Mutating a minibinder against an FMN-dependent NADH:quinone oxidoreductase

The target was an FMN-dependent NADH:quinone oxidoreductase from Candidatus Pelagibacterales, or possibly one domain of it. The modelled site comprised a stretch of β-sheet with its adjoining loops and neighbouring helical surface.

Target sequence: MNILHLDSSARKEESVSRKLAKELVNKLKKNNDQLVYRDISSNIPFVAGIKGAGFIIPEEDRTEQDKELFKFSDELVDEVLAADTIVISTPIYNFGPPAAAKAWFDLVARAGKTFKYEPTGPIGLIGGGKKVYLVVTSGGVPVDSPVDFCTPWFKQALNFLGISDIEIIDSSQLNINDDNLKKAQEKINNL

Starting minibinder, 63 residues: GNIVIYVYNREVYLMDEDTGEIVKKVPGFTAVELLEFLKEHPELFSDPEKAHRLLEERAEKER

This is the structural model for those sequences.
């Protein structure tokens, strides 16, 4: 089994989402499994301008800057496509995903690679058999509450690519009490 | 312990899973290319120096 582990928290050393995702990967990974780890909290270029709106520049017309962006996007796409299981750690920042997680998704959403246009609208190209664990933390925002725009955004973004098997590991409201943290740890330990 | 593929920006490394320490930088490979290479040569997980030499040789040939 190929596992892709993505960390998006801006905090490296005291991040609950990073710690829980590490524990989850340790439970999932068997001796014959392969792990690719990427920290997406920084160094993800923003897709900007008209050309970012679909990666539509023909290869022969690409500048060196375009080529670097397409190459980075290709590398991220390939990591997602090669994975059987994806573990994404994410805090809720200001009601939404971390900015870097959004930037990562913008590079992964590639017409002709992870989705395509049909007369009825866009269709995801990633088929069944891929599972995502989304490890969500927050200070005060409850997961899937009316003010959570992070968890539903991730679900919609992944669904857009054709990924429907998404399991939420809810460790929200860390500033309130330990209830969700304990439930998240128990869920991980029982895998 | 086990060796895992660590990716930062566009740099690929072999990392010790237990300690989190970088064992070796692997230039010239994407994470997926390294993943596929290691599946073909599973013995290299226990011999990082040999893995590094073969990976550099493979990268030079594929230029």
């Amino acid at each position: 089994m190929n596992i892709l582990h993505l960390d998006s928290s801006a905090r490296k050393e005291e991040s609950v989402s990073r710690k829980l995702a590490k524990e989850l990967v340790n439970k999932l990974k068997k001796n014959n499994d392969q792990l690719v780890y990427r920290d997406i909290s920084s160094n993800i270029p923003f897709v900007a301008g008209i050309k970012g709106a679909g990666f539509i520049i023909p290869e022969e017309d690409r500048t060196e800057q375009d080529k670097e962006l397409f190459k980075f996007s290709d590398e991220l796409v390939d990591e997602v496509l090669a994975a059987d299981t994806i573990v994404i750690s994410t805090p809720i920042y200001n009601f939404g995903p971390p900015a870097a997680a959004k930037a990562w998704f913008d590079l992964v959403a590639r017409a002709g690679k992870t989705f395509k246009y049909e007369p009825t609208g866009p269709i995801g190209l990633i088929g069944g058999g891929k599972k995502v664990y989304l490890v969500v933390t927050s200070g005060g925002v409850p997961v899937d509450s009316p003010v959570d725009f992070c968890t539903p955004w991730f679900k919609q973004a992944l669904n857009f690519l054709g990924i429907s098997d998404i399991e939420i590991i809810d460790s929200s409201q860390l500033n309130i009490n330990d209830d969700n943290l304990k439930k998240a740890q128990e869920k991980i330990n029982n895998l | 312990g086990n060796i895992v593929i660590y990716v930062y920006n566009r740099e690929v490394y072999l990392m010790d899973e237990d300690t989190g320490e970088i064992v070796k930088k692997v230039p010239g490979f994407t994470a997926v290319e390294l993943l596929e290479f290691l599946k073909e040569h599973p013995e290299l997980f226990s011999d990082p120096e040999k893995a590094h030499r073969l990976l550099e040789e493979r990268a030079e040939k594929e230029r």

Nothing here was measured experimentally; the structures and the effects on binding were all computational predictions. The starting design, which could not be placed reliably on the target, was the first parent. Each variant was compared with the current parent and replaced it only if predicted to bind better.

When V4F was introduced into the parent, predicted binding was weakened. The mutation put a large aromatic ring in place of a small branched side chain in the binder's first strand. Neither design had a dependable binding mode, so contacts could not explain the loss.

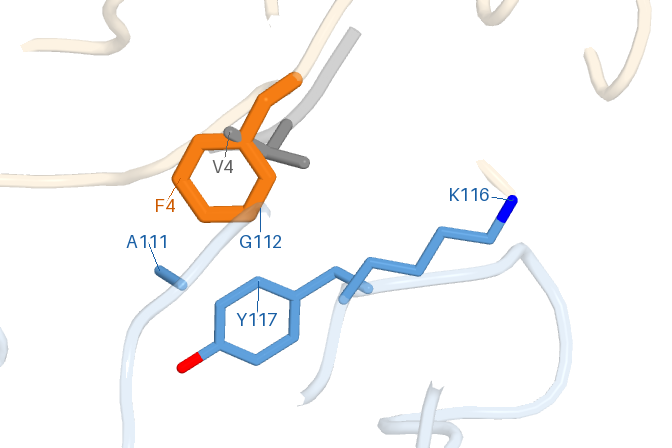
V4F is shown with the old binder laid onto the new pose, the old side chain in gray, the new one in orange, and target Ala111, Gly112, Lys116 and Tyr117 in blue. These views use one predicted model apiece and draw its polar contacts as dashes; the text counts only contacts that most of the models share.

G1S yielded a binder predicted to grip the target about as firmly as the parent. The new serine, at the binder's amino terminus, made no persistent contact with the target, and the starting design remained the parent.

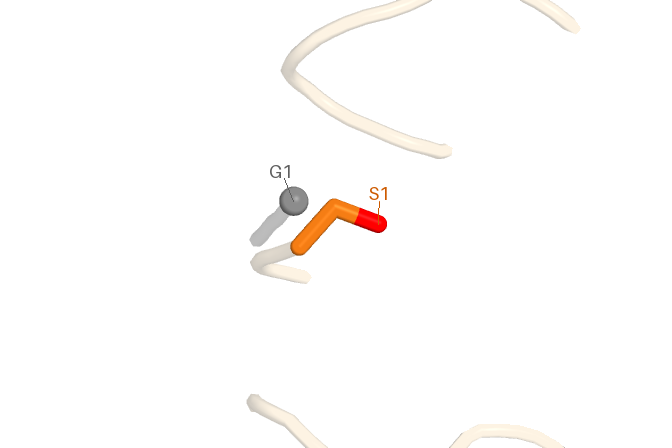
G1S is shown, with no target residue near enough to be drawn.

The Y8E variant was a stronger binder than the parent in the prediction, and took its place. The complex now had a defined arrangement, although Glu8, in the binder's first strand, only grazed target Asn43. So light a contact hardly explained the gain, which may have owed as much to removing the aromatic ring as to adding a charge.

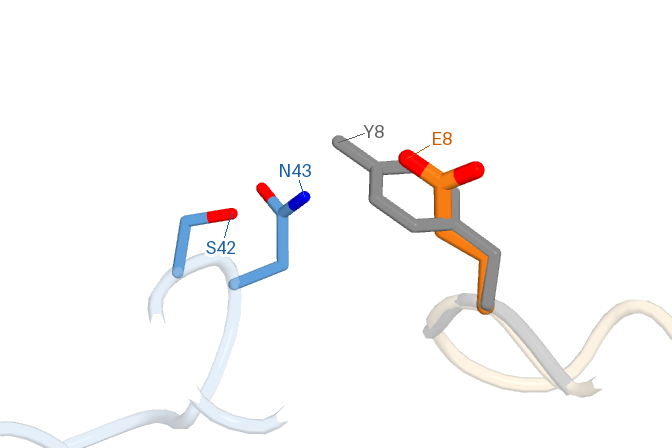
Y8E is shown beside target Ser42 and Asn43.

After R10K and A31K, the computed affinity was far lower. In the parent, the binder's loop residue Arg10 formed salt bridges with target Glu68 and Glu75 and lay against Phe72, while Ala31 in the binder's first helix rested on target Glu79. The variant could not be docked with confidence. Lysine lacks arginine's broad, flat guanidinium group and is much longer than alanine, so either mutation could have spoiled the fit, however suitable positive charge looked for this acidic surface.

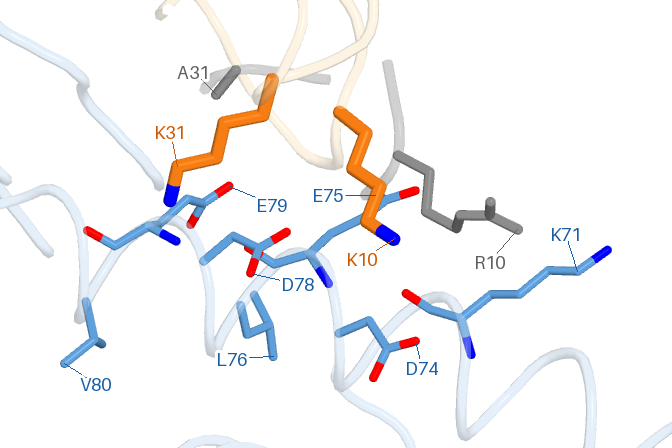
R10K and A31K are laid onto the parent's pose, near target residues including Lys71, Glu75, Asp78 and Glu79.

Once I5V and R10P were introduced, the design became a much weaker binder in the model, with no reliable placement. Binder Ile5 had paired its backbone with target Leu35 and Tyr37, strand to strand, and leaned on Val36. Valine shortened that side chain, while proline removed the charge of binder Arg10 and restricted the loop backbone. Their effects could not be separated.

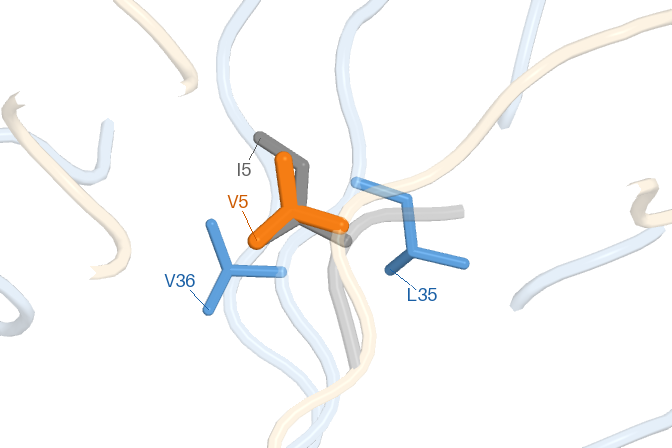
I5V is shown with target Leu35 and Val36.

With L38I in the parent, predicted binding was greatly weakened. Leu38, in the binder's first helix, had only brushed target Gln34, yet its isomer left the binding mode uncertain. The contacts did not account for this. Possibly the β-branched isoleucine disturbed the helix or its fit within the binder.

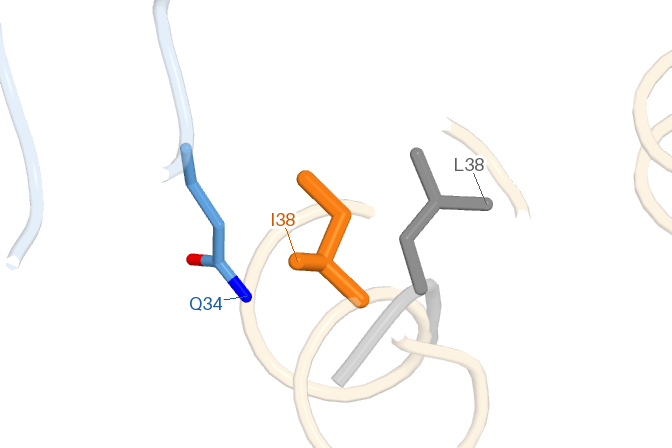
L38I is laid onto the parent's pose beside target Gln34.

V7A with L34V yielded a binder expected to grip the target far more firmly, and both mutations were carried forward. In the binder's first strand, Ala7 kept valine's backbone hydrogen bonding to target Tyr37 and its contact with Arg38. Binder position 34, in the first helix, had no lasting target contact before or after, but binder Phe45 newly reached target Asn32. The smaller side chains may have let the binder settle more comfortably, though neither was tested alone.

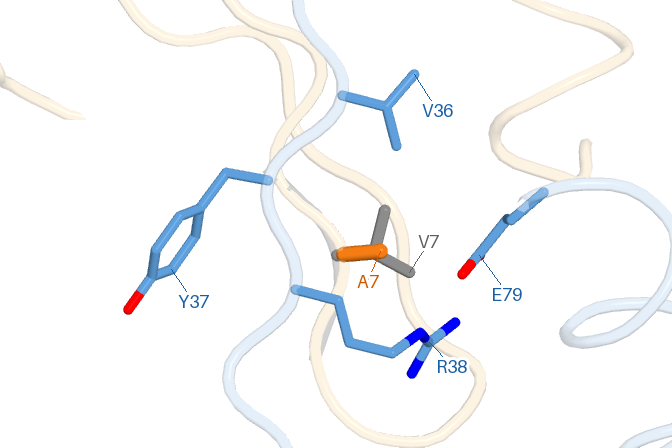
V7A is shown with target Val36, Tyr37, Arg38 and Glu79.

The variant carrying E17V and K39E was modelled as a weaker binder than its parent. Binder Glu17, in a loop, had formed a salt bridge with target Lys29, whereas valine engaged nothing consistently. Position 39 in the binder's first helix hydrogen-bonded to target Asn2 with either charge, and binder Leu35 gained a backbone hydrogen bond to target Gln34. The lost salt bridge was a plausible cause, but the charge reversal could also have contributed.

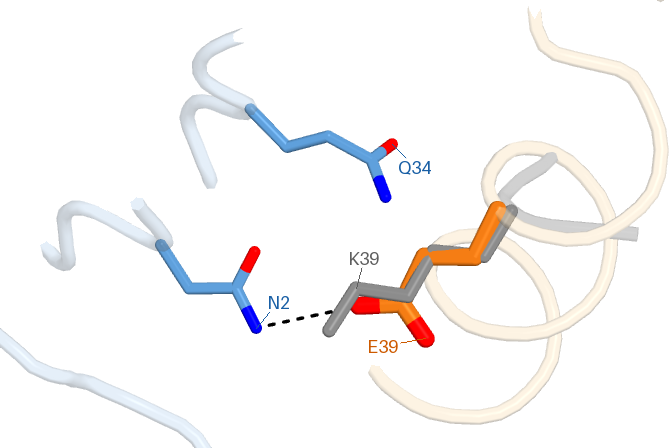
K39E is shown with target Asn2 and Gln34.

After A7L and N9D, the predicted affinity was lower. Binder Leu7 retained the strand pairing and reached beyond target Arg38 to Val36 and Glu79. In the following loop, binder Asp9 preserved asparagine's backbone hydrogen bond to target Arg38 and its contact with Asn43. However, binder Ala31 and Val32 both lost touch with target Glu79, and Val32 with target Ala82 too. The leucine may have wedged the binder's helix away, although the added charge could not be excluded as a cause.

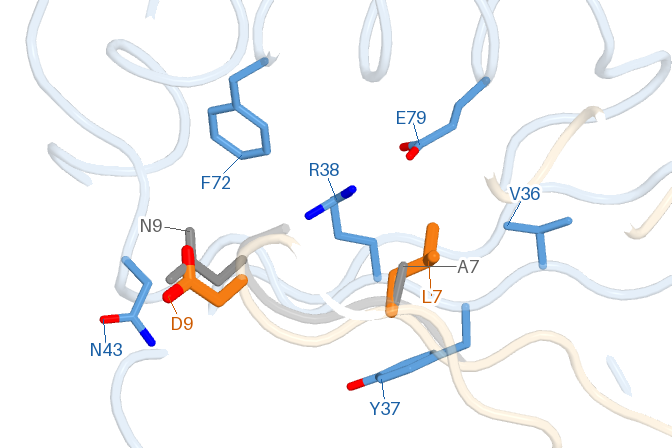
A7L and N9D are shown with target Val36, Tyr37, Arg38, Asn43, Phe72 and Glu79.

Once V32S and L35D were introduced, the design became a far weaker binder by prediction. Both lay in the binder's first helix, where Val32 had nestled against target Asp78, Glu79 and Ala82, and Leu35 against target Asn2 and Gln34. Serine merely skimmed the acidic residues, and aspartate kept only Gln34. Gains elsewhere, including a salt bridge from binder Glu8 to target Lys12, did not compensate. This helix face seemed to need nonpolar bulk, which can cover the aliphatic portions of even polar target side chains.

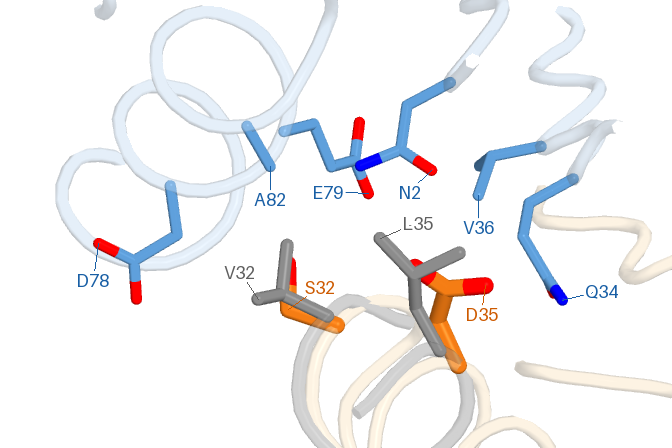
V32S and L35D are shown with target Asn2, Gln34, Val36, Asp78, Glu79 and Ala82.

When I5Q and A7I were introduced into the parent, computed binding was severely weakened. Both strand positions kept their backbone pairing, Gln5 still met target Val36, and binder Ile7, Ala31 and Leu35 now touched it as well. But binder Asn9 lost its hold on target Arg38 and Asn43, and binder Ala31 left target Glu79. Extra bulk at position 7 may have shifted the binder, and a polar glutamine was probably a poorer neighbour for the target's valine.

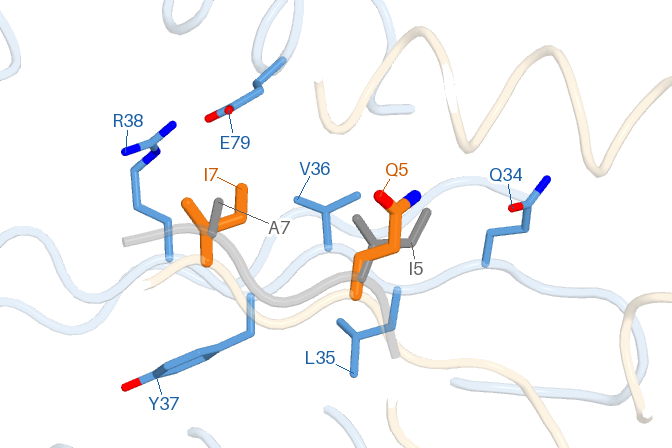
I5Q and A7I are shown with target Gln34 through Arg38, and Glu79.

F45S yielded a binder predicted to hold the target more firmly, and it became the parent. Phe45, in a binder loop, had lain against target Asn32 and Gln34, while serine made no stable contact. Meanwhile, binder Gly1 gained a backbone hydrogen bond to target Lys29 and backbone pairing with Asn31. Removing the ring may have allowed the amino terminus to approach this target loop.

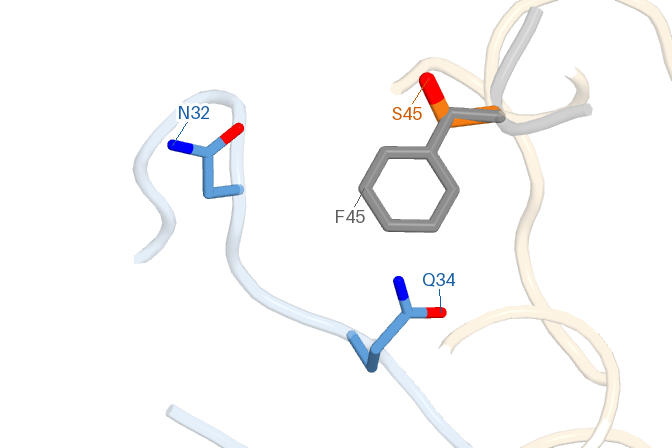
F45S is shown with target Asn32 and Gln34.

The A7Y variant was predicted to be a much weaker binder than the parent. Tyrosine retained alanine's contacts with target Tyr37 and Arg38, and both touched and hydrogen-bonded to Glu79. Yet binder Asn9 again let go of target Arg38 and Asn43, and binder Arg10 lost contact with target Lys71. As a lone mutation, this gave the clearest sign that a large residue at position 7 won local contacts at the expense of the adjacent loop.

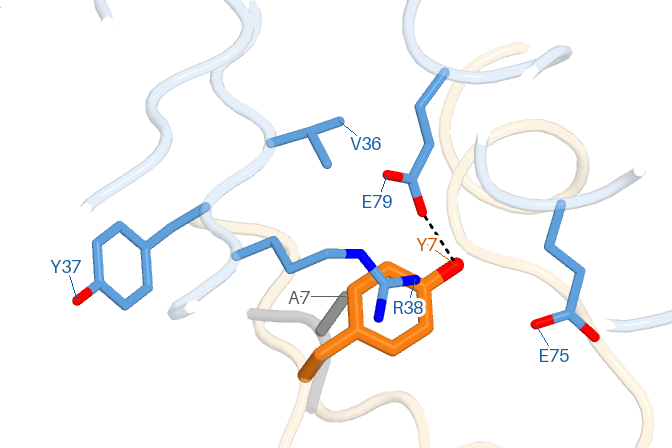
A7Y is shown with target Val36, Tyr37, Arg38, Glu75 and Glu79.

After R10Y, the modelled affinity was lower. The tyrosine still lay against target Phe72, but arginine's salt bridges to Glu68 and Glu75 and its contact with Lys71 were gone, as were the hydrogen bonds of binder Gly1. New contacts from the binder's first strand to target Asp39 and Lys12 did not make up the difference. A flat side chain apparently supplied only part of what this position needed, the rest being positive charge.

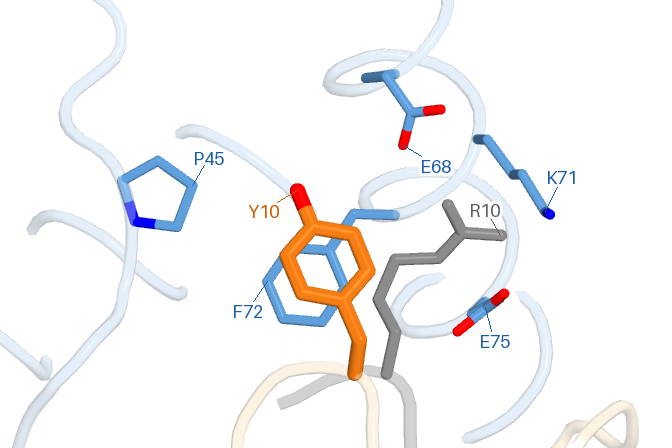
R10Y is shown with target Pro45, Glu68, Lys71, Phe72 and Glu75.

Once A7Y and L35S were introduced, the design became a far weaker binder in the prediction and had no trustworthy position on the target. The tyrosine had already been damaging alone. Serine removed the helix side chain that had rested on target Asn2 and Gln34, which may have added to the harm, but its share was unknown.

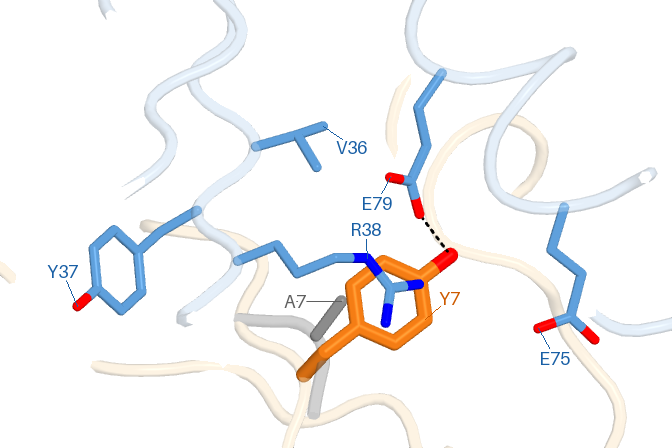
A7Y in this double variant is shown with target Val36, Tyr37, Arg38, Glu75 and Glu79.

When N9D and E17V were put into the parent, predicted binding was weakened. Binder Asp9 again kept the contacts with target Arg38 and Asn43, while binder Val17 again gave up the salt bridge to target Lys29. Binder Arg10 also slipped off target Lys71. This fitted a useful role for the salt bridge, although neither loop mutation was ever tested by itself.

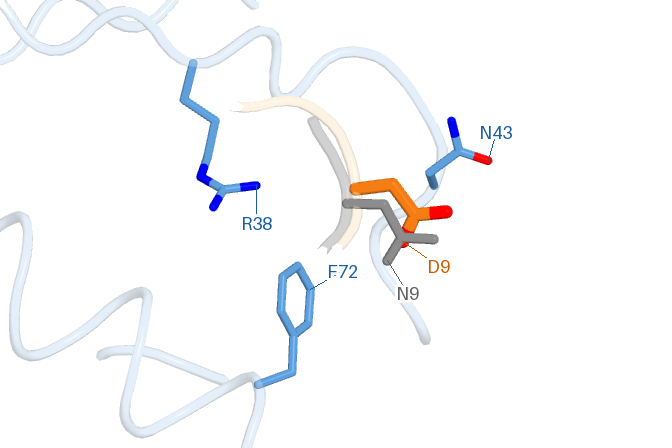
N9D is shown with target Arg38, Asn43 and Phe72.

G1S with P48I yielded a binder expected to grip more firmly than the parent, and both were kept. Binder Ser1 made the same backbone hydrogen bonds to target Lys29 and Asn31 as glycine had, and position 48, in the binder's second helix, had no regular target contact in either form. The contacts therefore left the gain unexplained. Serine might have steadied the terminus, or replacing proline might have helped the helix. G1S alone had been neutral, but in a parent without a defined binding mode.

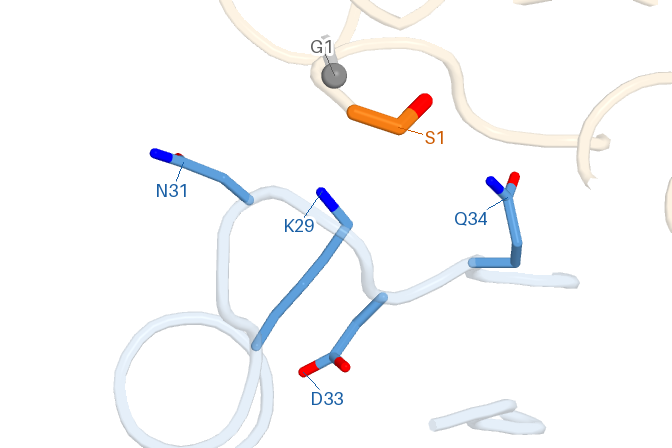
G1S is shown with target Lys29, Asn31, Asp33 and Gln34.

That variant was the best design overall. It carried G1S, V7A, Y8E, L34V, F45S and P48I, had a confidently modelled interface, and was predicted to bind far better than the starting design.

Final sequence: SNIVIYAENREVYLMDEDTGEIVKKVPGFTAVEVLEFLKEHPELSSDIEKAHRLLEERAEKER

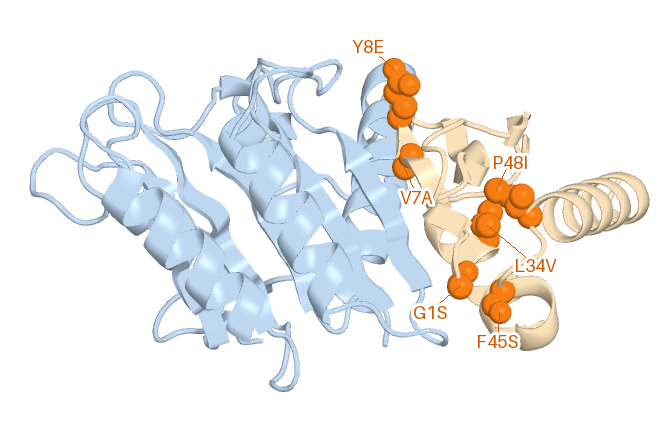
The whole final complex is shown with the target in pale blue, the binder in pale orange, and side chains that differ from the start as orange spheres.

Taken together, the predictions favored a binder that paired its first strand with the target's, using the backbones of Ile5 and Ala7 against target Leu35 and Tyr37. Binder Val4, Ile5 and Tyr6 laid nonpolar or aromatic side chains on target Leu35, Val36 and Tyr37, and binder Asn9 continued the hydrogen bonding to target Arg38. Position 7 did best small: designs with valine, leucine, isoleucine or tyrosine all trailed their alanine counterparts, though only tyrosine was tested in isolation.

Around that strand, the predictions favored arginine at binder position 10 for target Glu68, Glu75 and Phe72, and probably an acidic residue at 17 for target Lys29. They preferred a nonpolar helix face, with binder Ala31 and Val32 near target Glu79 and binder Leu35 on target Asn2 and Gln34. Glutamate did better than tyrosine at binder position 8, and serine better than phenylalanine at 45, with the amino terminus hydrogen-bonded to the target loop. They argued against giving up the salt bridges of binder Arg10 and Glu17, making the helix face polar, swapping binder Leu38 for isoleucine, or adding bulk at position 7, where new contacts repeatedly came with the loss of others.